The starting design was a 126-residue nanobody modelled against a small CPxCG-related zinc finger protein from Pseudobacteriovorax antillogorgiicola.

Target sequence: MTCPRCQMDGKLKKRPFGEQAIAALVVWGELDQRLVDQPICEDCYEELRETLIERESEIPNAAQTVGQAS

Starting design: DVQLVESGGGLVQAGGSLRVSCAASGRTSDIKPMGWFRQAPGKEREFVAAIKWFSGSTYYADSVKGRFTISRDSAKNTVYLQMNSLKPEDTAVYYCAALQLGPIYNIRRDEFYNYWGQGTQVTVSS

The predicted pose of the binder on its target:
Amino acid sequence: MTCPRCQMDGKLKKRPFGEQAIAALVVWGELDQRLVDQPICEDCYEELRETLIERESEIPNAAQTVGQAS
Amino acid sequence: DVQLVESGGGLVQAGGSLRVSCAASGRTSDIKPMGWFRQAPGKEREFVAAIKWFSGSTYYADSVKGRFTISRDSAKNTVYLQMNSLKPEDTAVYYCAALQLGPIYNIRRDEFYNYWGQGTQVTVSS
């Protein structure tokens, strides 16, 4: 299957992020709003997860979802 | 604010090998994929190889599969392209590129890469 974020072939999985993490990724331009509920490849998931960890202090409302689960 | 510097280009006979390097400096935490493109005289720049920084996944153009190997040294923020079994058709300026993440990208297309080196000439004589 082709990943809708990076256009590379691979297995796609839908992995949940918390709502505040999703909003941050969209605002930062790291995740297209149209893709928030779509499965993506593992590499893209890892990229988004690492971005959330790196920029954790910028995520509003202190219930930081990055450190608890993705 | 990322600088990319290529090295290792040169003249080599057909069938030979050459390794080019790309060292990244500056704010490198933004870089996810890094790769190589090449441009021969009179041709459009074309994708050669790329590596995703976090996963290590590698991707190659069909014309170089089995002959070229991309690798990384994360401690040195450096990407290498080992080129074996070189052909005259591989003659080109080789450009290192780094992709800043966006909401949607394509690792094979140069329009998504935000940082570029100045290029290093590789010439393969018959």
């Amino acid at each position: 299957m082709t990943c809708p974020r990076c256009q590379m072939d691979g297995k796609l999985k839908k992995r949940p992020f918390g709502e505040q993490a999703i909003a941050a990724l969209v605002v930062w331009g790291e995740l297209d709003q149209r893709l928030v509920d779509q499965p993506i490849c593992e590499d893209c998931y890892e990229e988004l997860r690492e971005t959330l960890i790196e920029r954790e202090s910028e995520i509003p409302n202190a219930a930081q979802t990055v450190g608890q689960a993705s | 604010d990322v600088q990319l510097v290529e090295s290792g280009g040169g003249l080599v006979q057909a069938g030979g090998s050459l390794r080019v390097s790309c060292a990244a400096s500056g704010r490198t935490s933004d870089i996810k994929p890094m790769g190589w493109f090449r441009q021969a005289p009179g041709k459009e720049r074309e994708f050669v190889a790329a590596i995703k920084w976090f996963s290590g996944s590698t991707y190659y153009a069909d014309s170089v599969k089995g002959r070229f190997t991309i690798s990384r040294d994360s401690a040195k923020n450096t990407v290498y392209l080992q080129m074996n079994s070189l052909k005259p058709e591989d003659t080109a300026v080789y450009y290192c590129a780094a992709l800043q993440l966006g909401p949607i990208y394509n690792i094979r297309r140069d329009e998504f890469y935000n940082y570029w080196g100045q290029g290093t000439q590789v010439t393969v004589s018959s």

Residues are numbered sequentially along each chain, without an antibody numbering scheme. The binder's CDR1 and CDR2 mainly faced an acidic helical surface bearing the target's Asp43, Glu47, Glu50 and Glu54. CDR3 lay along target Arg5 to Met8 and reached across to Gly29 through Leu35. All structures here were computed, so every effect on binding is a prediction rather than a measurement. Each trial mutated the best binder so far, called the parent sequence.

The first trial changed Leu101 to Val, Tyr105 to Arg and Asn106 to His in CDR3. Leu101 had touched target Glu30, and Asn106 target Gln7. Tyr105 had paired backbones with target Arg5, rested on Cys6 and hydrogen-bonded to Glu47. The variant ranked far lower, and the model could not place it reliably. Replacing the well-connected tyrosine, with a positive charge near Arg5, was a plausible but unisolated cause.

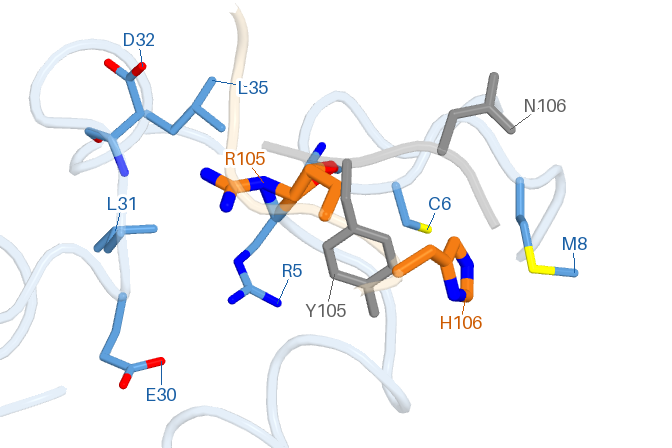
Tyr105 to Arg and Asn106 to His near target Arg5, Cys6 and Met8, with old side chains gray, new ones orange and target residues blue. These views use one predicted model apiece and draw its polar contacts as dashes; only those that persist from model to model count as bonds in the text.

Trial 2 changed Lys32 to Asn in CDR1 and Gly102 to Asn in CDR3. The lysine had lain against target Glu47, while the glycine backbone hydrogen-bonded to target Arg5. The pair was predicted to impair binding, and its pose was uncertain. Losing a positive charge beside an acidic surface may have contributed.

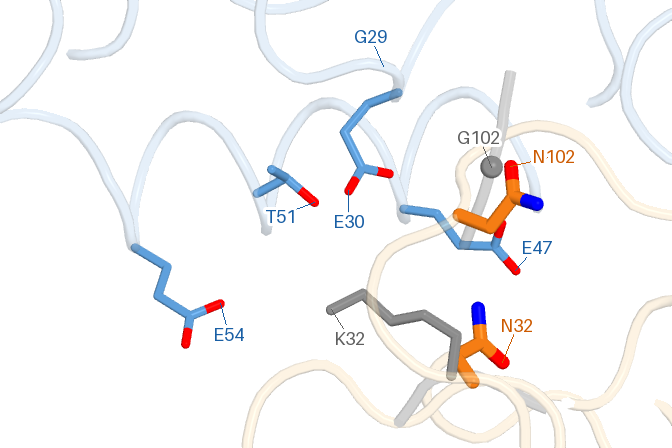
Lys32 to Asn and Gly102 to Asn, laid onto the parent's pose near target Gly29, Glu30 and Glu47.

Trial 3 changed Ile31 to Val, at a CDR1 position with no consistent target contact. The ranking hardly moved, and the parent sequence stayed. Valine made no lasting contact either, which probably explained the indifference.

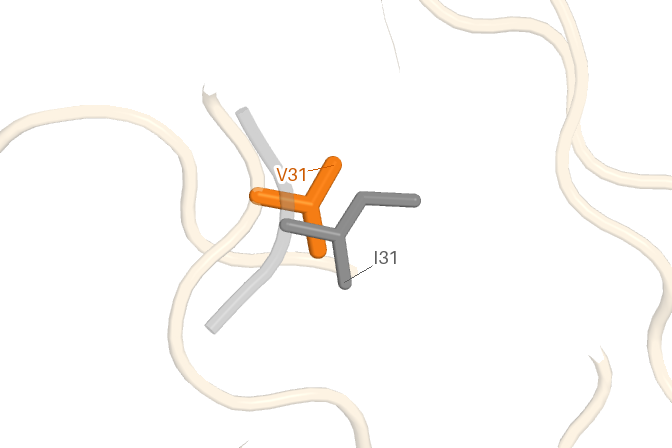
Ile31 to Val, with no target residue near enough to be drawn.

Trial 4 combined Ser57 to Gln, Leu101 to Ile and Pro103 to Met. In CDR2, Ser57 had hydrogen-bonded to target Asp43. Leu101 had met target Glu30, and Pro103 nestled against target Gly29, Leu31 and Asp32. This variant underperformed in silico and had no dependable pose. The longer side chains at 57 and 103 may have fitted poorly where compact ones had sat.

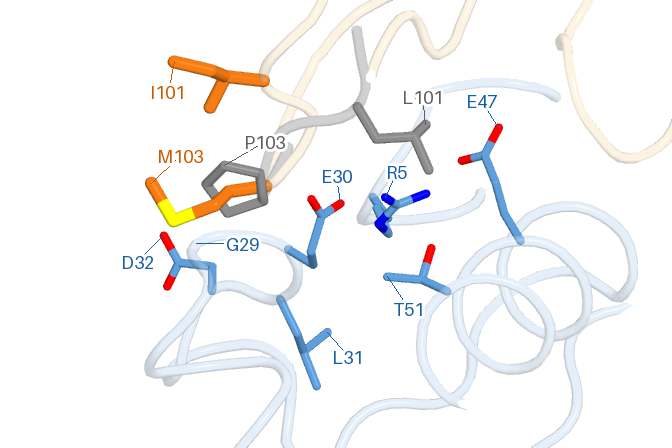
Pro103 to Met and Leu101 to Ile beside target Gly29, Glu30, Leu31 and Asp32.

Trial 5 changed only Lys52 to Arg, where the CDR2 lysine had formed a salt bridge with target Asp43. The mutation was predicted to improve binding and was carried forward. Arginine bridged both Asp43 and Glu47 and also touched target Cys6. Its broad guanidinium group probably spanned neighboring carboxylates better than lysine's amine could. In CDR3, Tyr105 gained a hydrogen bond to target Arg5 as Gly102 lost its own.

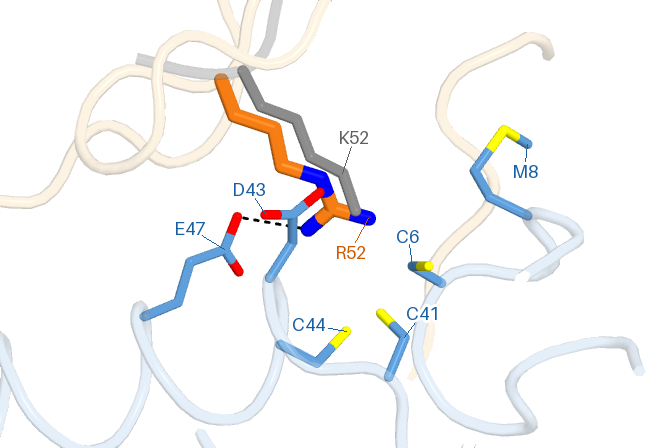
Lys52 to Arg among target Cys6, Asp43 and Glu47.

Trial 6 paired Ile31 to Val with Arg108 to Lys. Ile31 had no steady partner, and Arg108 in CDR3 had leaned on target Met8. The variant ranked higher and became the parent sequence. Val31 stayed clear of the target and Lys108 still met Met8, but Gly102 recovered its bond to target Arg5, and Tyr105 now packed against that residue. CDR3 may have settled better, although the mutated residues' own contacts did not explain the gain.

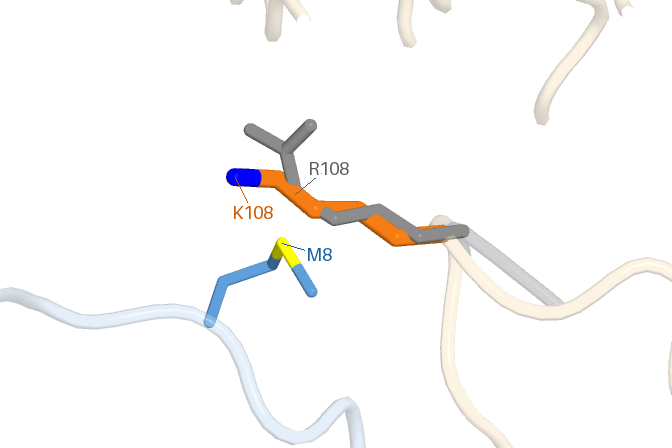
Arg108 to Lys next to target Met8.

Trial 7 changed Pro103 to Leu and Tyr105 to Gln. Proline had contacted target Gly29, Leu31 and Asp32, while tyrosine engaged target Arg5, Cys6 and Glu47. By the model, the variant was much less likely to bind, and no convincing pose emerged. Crowding at 103, loss of the aromatic ring at 105, or both could have been responsible.

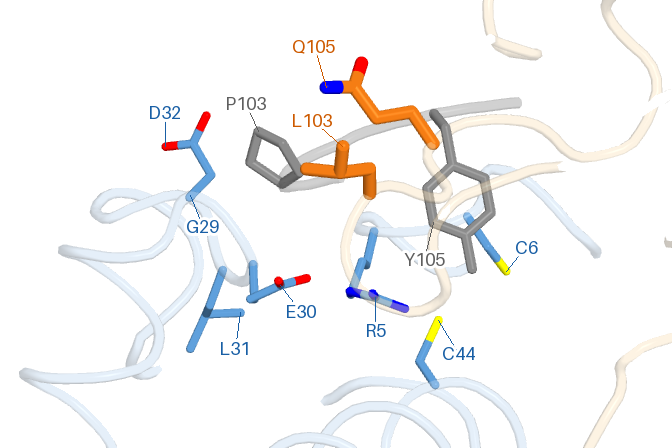
Tyr105 to Gln and Pro103 to Leu near target Arg5, Cys6, Leu31 and Asp32.

Trial 8 changed Ile107 to Arg, replacing a CDR3 residue that lay against target Met8. This mutation alone was expected to hurt severely, and left the pose unresolved. A long, charged side chain apparently suited this nonpolar contact poorly, however acidic the target was elsewhere.

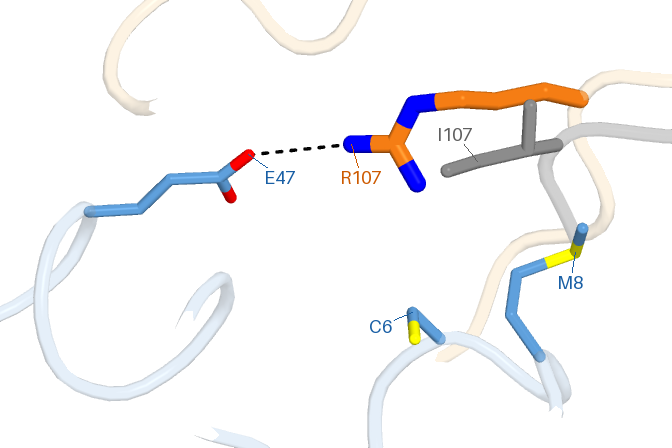
Ile107 to Arg near target Cys6, Met8 and Glu47.

Trial 9 changed Leu101 to Ile and Pro103 to Ala. In this parent, Leu101 touched target Glu47, and Pro103 still met target Gly29, Leu31 and Asp32. Predicted binding was essentially unchanged, so neither mutation was kept. Ile101 reached both Glu30 and Glu47 on the target. Ala103 retained the Leu31 and Asp32 contacts and formed a backbone hydrogen bond with Gly29. Alanine has the amide hydrogen that proline lacks, and the bond may have offset lost rigidity.

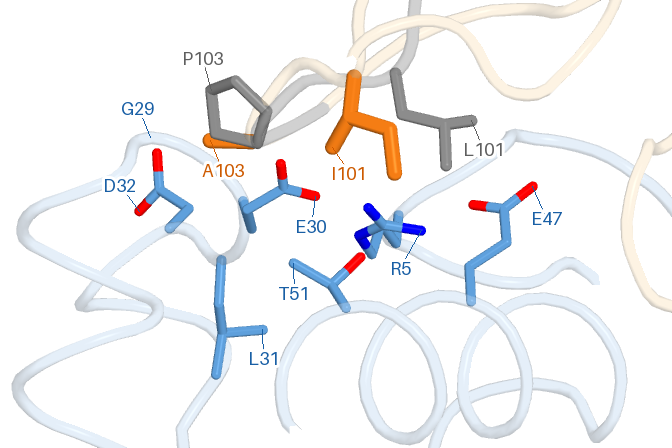
Pro103 to Ala and Leu101 to Ile beside target Gly29 through Asp32 and Glu47.

Trial 10 changed Arg52 to Ile and Phe54 to His in CDR2. Arginine had touched target Cys6 and bridged Asp43 and Glu47, and phenylalanine had covered target Glu47 and Glu50. The variant fell far below the parent sequence in rank and could not be positioned with confidence. Isoleucine cannot form salt bridges, a likely cost, though the more polar ring at 54 may also have mattered.

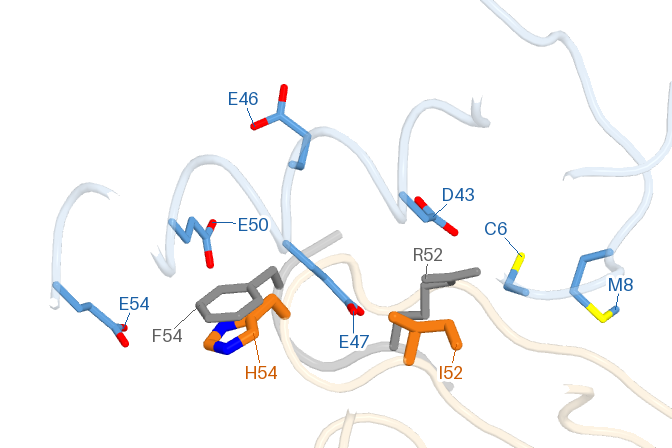
Arg52 to Ile and Phe54 to His facing target Asp43, Glu47 and Glu50.

Trial 11 changed Leu101 to Asn and Gly102 to Asp. Leucine had rested on target Glu47, and the glycine backbone had bonded to target Arg5. The variant performed about as well as its parent in silico and was not adopted. Asn101 only grazed target Glu30, and Asp102 only brushed Arg5, Gly29 and Glu30. Binder Lys32 gained a salt bridge to target Glu30, while binder Asp30 came close to the like-charged target Glu54. Gains and losses may have cancelled, and neither Leu101 nor Gly102 seemed essential.

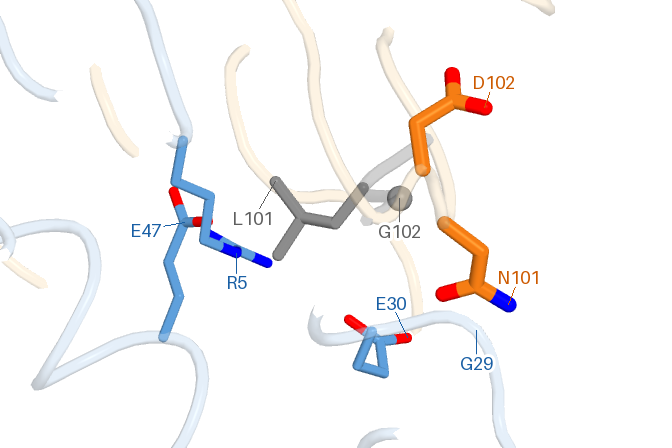
Gly102 to Asp and Leu101 to Asn near target Arg5, Gly29, Glu30 and Glu47.

Trial 12 brought together Asp30 to Ser, Phe54 to Leu and Pro103 to Ala. Asp30 in CDR1 had no stable contact, Phe54 lay on target Glu47 and Glu50, and Pro103 on target Gly29, Leu31 and Asp32. The combination was expected to help, and all three were carried forward. Ser30 had no steady partner, Leu54 packed on target Glu46 and Glu50, and Ala103 again bonded to the Gly29 backbone. Binder Lys32 bridged target Glu30, though it also approached the positive Arg5. Removing an acid near an acidic surface may have helped, but no mutation could be credited alone.

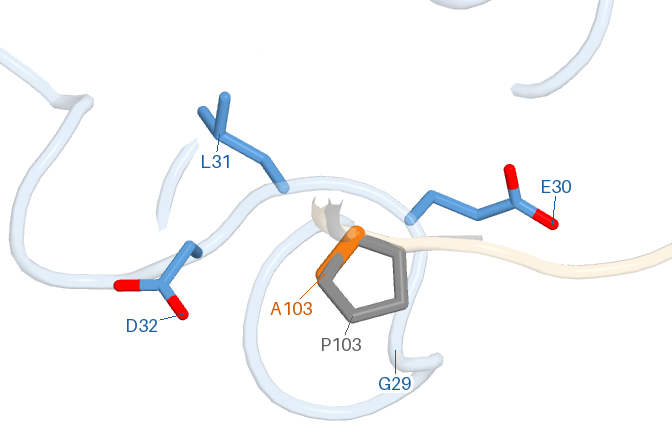
Pro103 to Ala against target Gly29, Leu31 and Asp32.

Trial 13 changed Ser55 to Arg in CDR2 and Gly102 to Tyr. Serine had hydrogen-bonded to target Asp43, and glycine to target Arg5 through its backbone. The model judged the variant more likely to bind, making it the new parent sequence. Arg55 formed salt bridges with target Glu42 and Asp43 and packed on Glu46, while Tyr102 merely skimmed target Gly29. Binder Val31 now reached target Glu47 and Glu50, although Arg52 lost its bridge to Asp43 and Tyr59 its hydrogen bond there. The added charge pairing was the likelier benefit, but it was not tested separately.

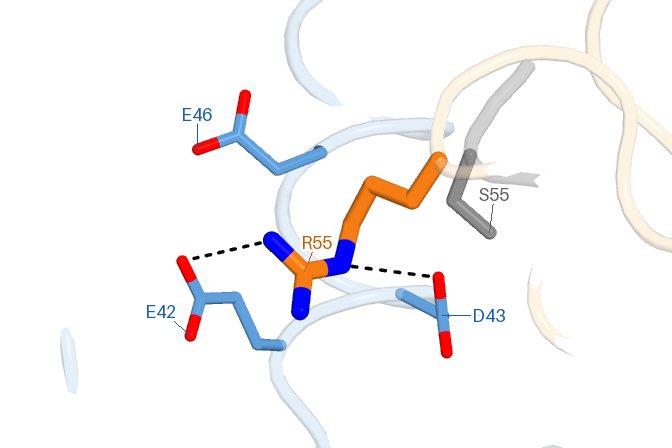
Ser55 to Arg beside target Glu42, Asp43 and Glu46.

Trial 14 changed Arg52 to His, Arg55 to Phe and Ala103 to Pro. Between them, the arginines had bridged target Glu47, Glu42 and Asp43, and alanine had touched target Leu31 and Asp32. These mutations were predicted to impair binding sharply. His52 merely packed on Asp43 and Phe55 on target Glu46, while Pro103 kept alanine's contacts and added a backbone bond to target Arg5. Since proline had served in earlier parents, the lost CDR2 charges were the more probable cause.

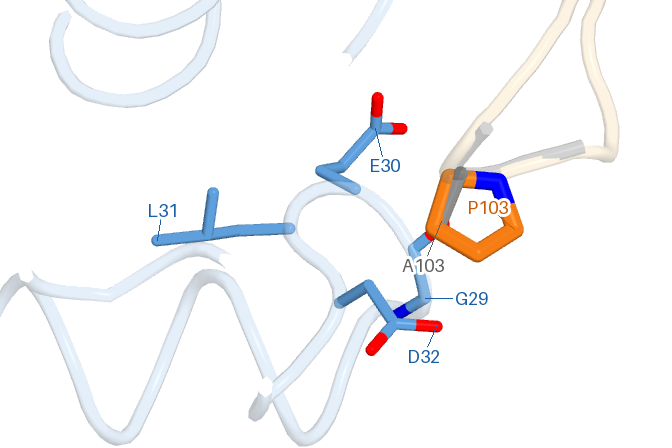
Ala103 to Pro near target Gly29, Leu31 and Asp32.

Trial 15 changed Leu54 to Gly and Asn106 to Ser. Leucine by then spanned target Glu46, Glu47 and Glu50, and asparagine lay against target Gln7. The variant underperformed badly in silico. Gly54 made no persistent contact, Ser106 still touched Gln7, and binder Tyr105 stopped packing on target Arg5. Leucine had probably covered the glutamates' nonpolar stems, which glycine could not do, though the serine may have shared the cost.

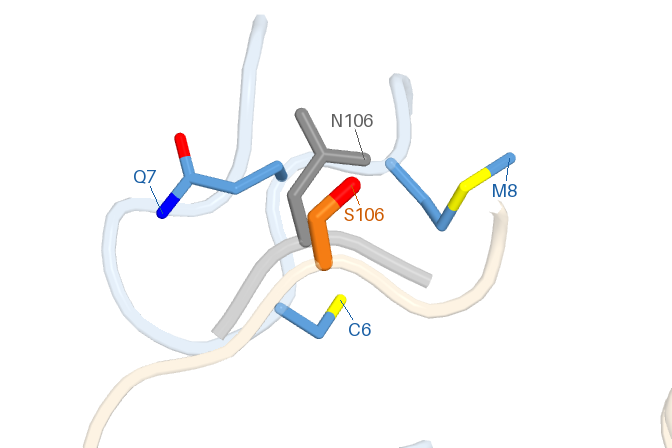
Asn106 to Ser beside target Cys6, Gln7 and Met8.

Trial 16 changed Arg55 to Gln and Asn106 to Met. The former had bridged target Glu42 and Asp43, and the latter had contacted target Gln7. A steep drop in rank followed. Gln55 touched Asp43 without a salt bridge. Met106 kept the Gln7 contact, but Tyr105 lost packing and a hydrogen bond with target Arg5. Both the missing charge and a disturbed CDR3 may have contributed.

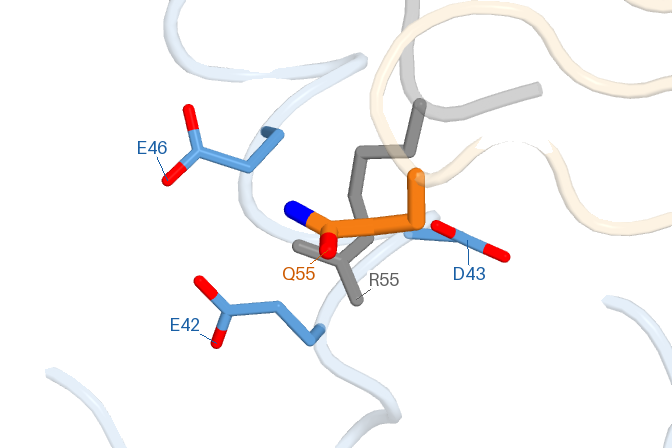
Arg55 to Gln facing target Glu42, Asp43 and Glu46.

Trial 17 changed Leu54 to Asp and Ile107 to Leu. Leu54 had covered target Glu46, Glu47 and Glu50, while Ile107 now paired backbones with target Cys6 and packed on Cys6 and Met8. The pair was expected to hurt binding. Asp54 sat close to the like-charged Glu50, and Leu107 kept only Met8. Binder Val31 also left the target's helix. Repulsion and a looser CDR3 fit were both plausible reasons.

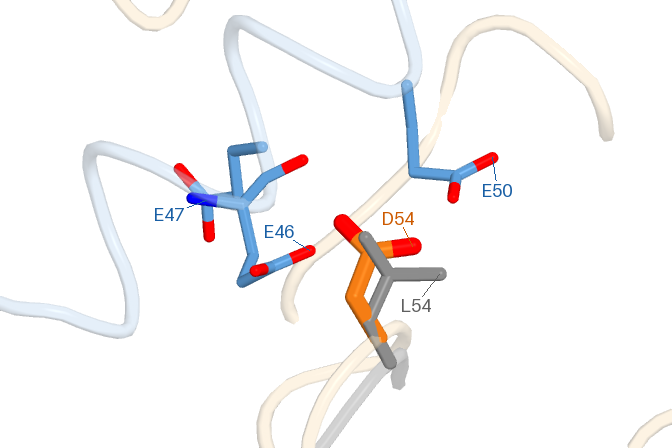
Leu54 to Asp near target Glu46, Glu47 and Glu50.

Trial 18 changed only Asn106 to Phe, at the contact with target Gln7. The variant was less likely to bind, by the model. Phenylalanine found no steady partner, Tyr105 lost a hydrogen bond to target Arg5, and Ile107 lost its hold on target Cys6. Asparagine may therefore have helped shape the loop so that its neighbors could engage.

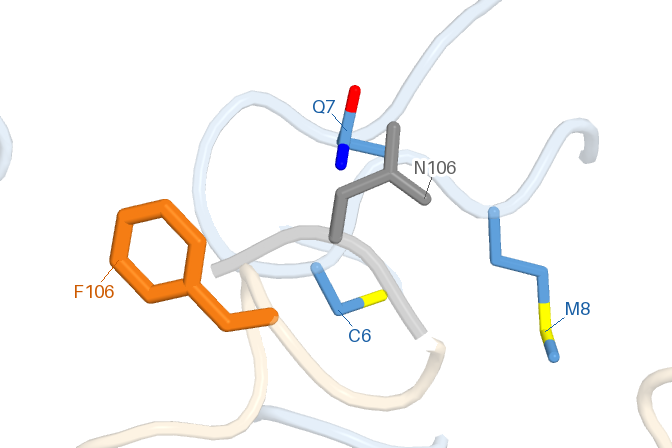
Asn106 to Phe near target Cys6, Gln7 and Met8.

The best design overall came from trial 13. It ranked far higher than the start and had a confidently predicted interface, with Ser30, Val31, Arg52, Leu54, Arg55, Tyr102, Ala103 and Lys108 as its new residues.

Final design: DVQLVESGGGLVQAGGSLRVSCAASGRTSSVKPMGWFRQAPGKEREFVAAIRWLRGSTYYADSVKGRFTISRDSAKNTVYLQMNSLKPEDTAVYYCAALQLYAIYNIKRDEFYNYWGQGTQVTVSS

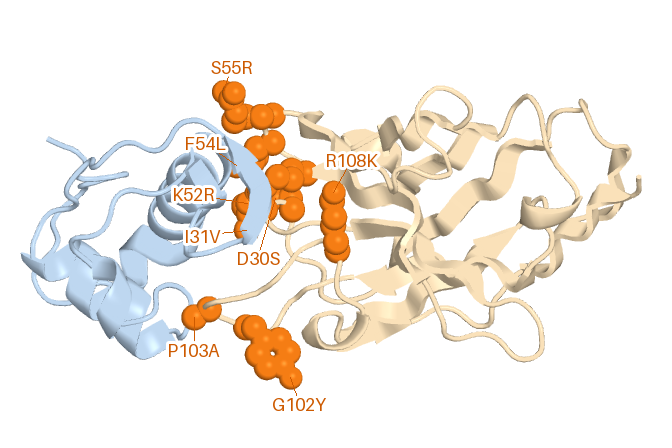
The whole final complex, with the target pale blue, the binder pale orange and side chains that differ from the start as orange spheres.

The predictions favored a binder that met the target's acidic helix with positive charge and nonpolar cover. In CDR2, that meant arginine at 52 for target Glu47, arginine at 55 for Glu42 and Asp43, and a sizeable hydrophobic residue such as leucine at 54. Along target Arg5 to Met8, they favored keeping the binder's Tyr105, Asn106 and Ile107, which supplied backbone pairing and close packing. Position 103 suited compact alanine or proline against target Leu31 and Asp32, whereas 101 and 102 were more tolerant.

The clearest changes to avoid, each tested alone, were arginine at 107 and phenylalanine at 106. Variants also ranked lower when they removed the positive charge at 32, 52 or 55, put glycine, histidine or aspartate at 54, enlarged 103 or replaced Tyr105, although those warnings came from combined mutations.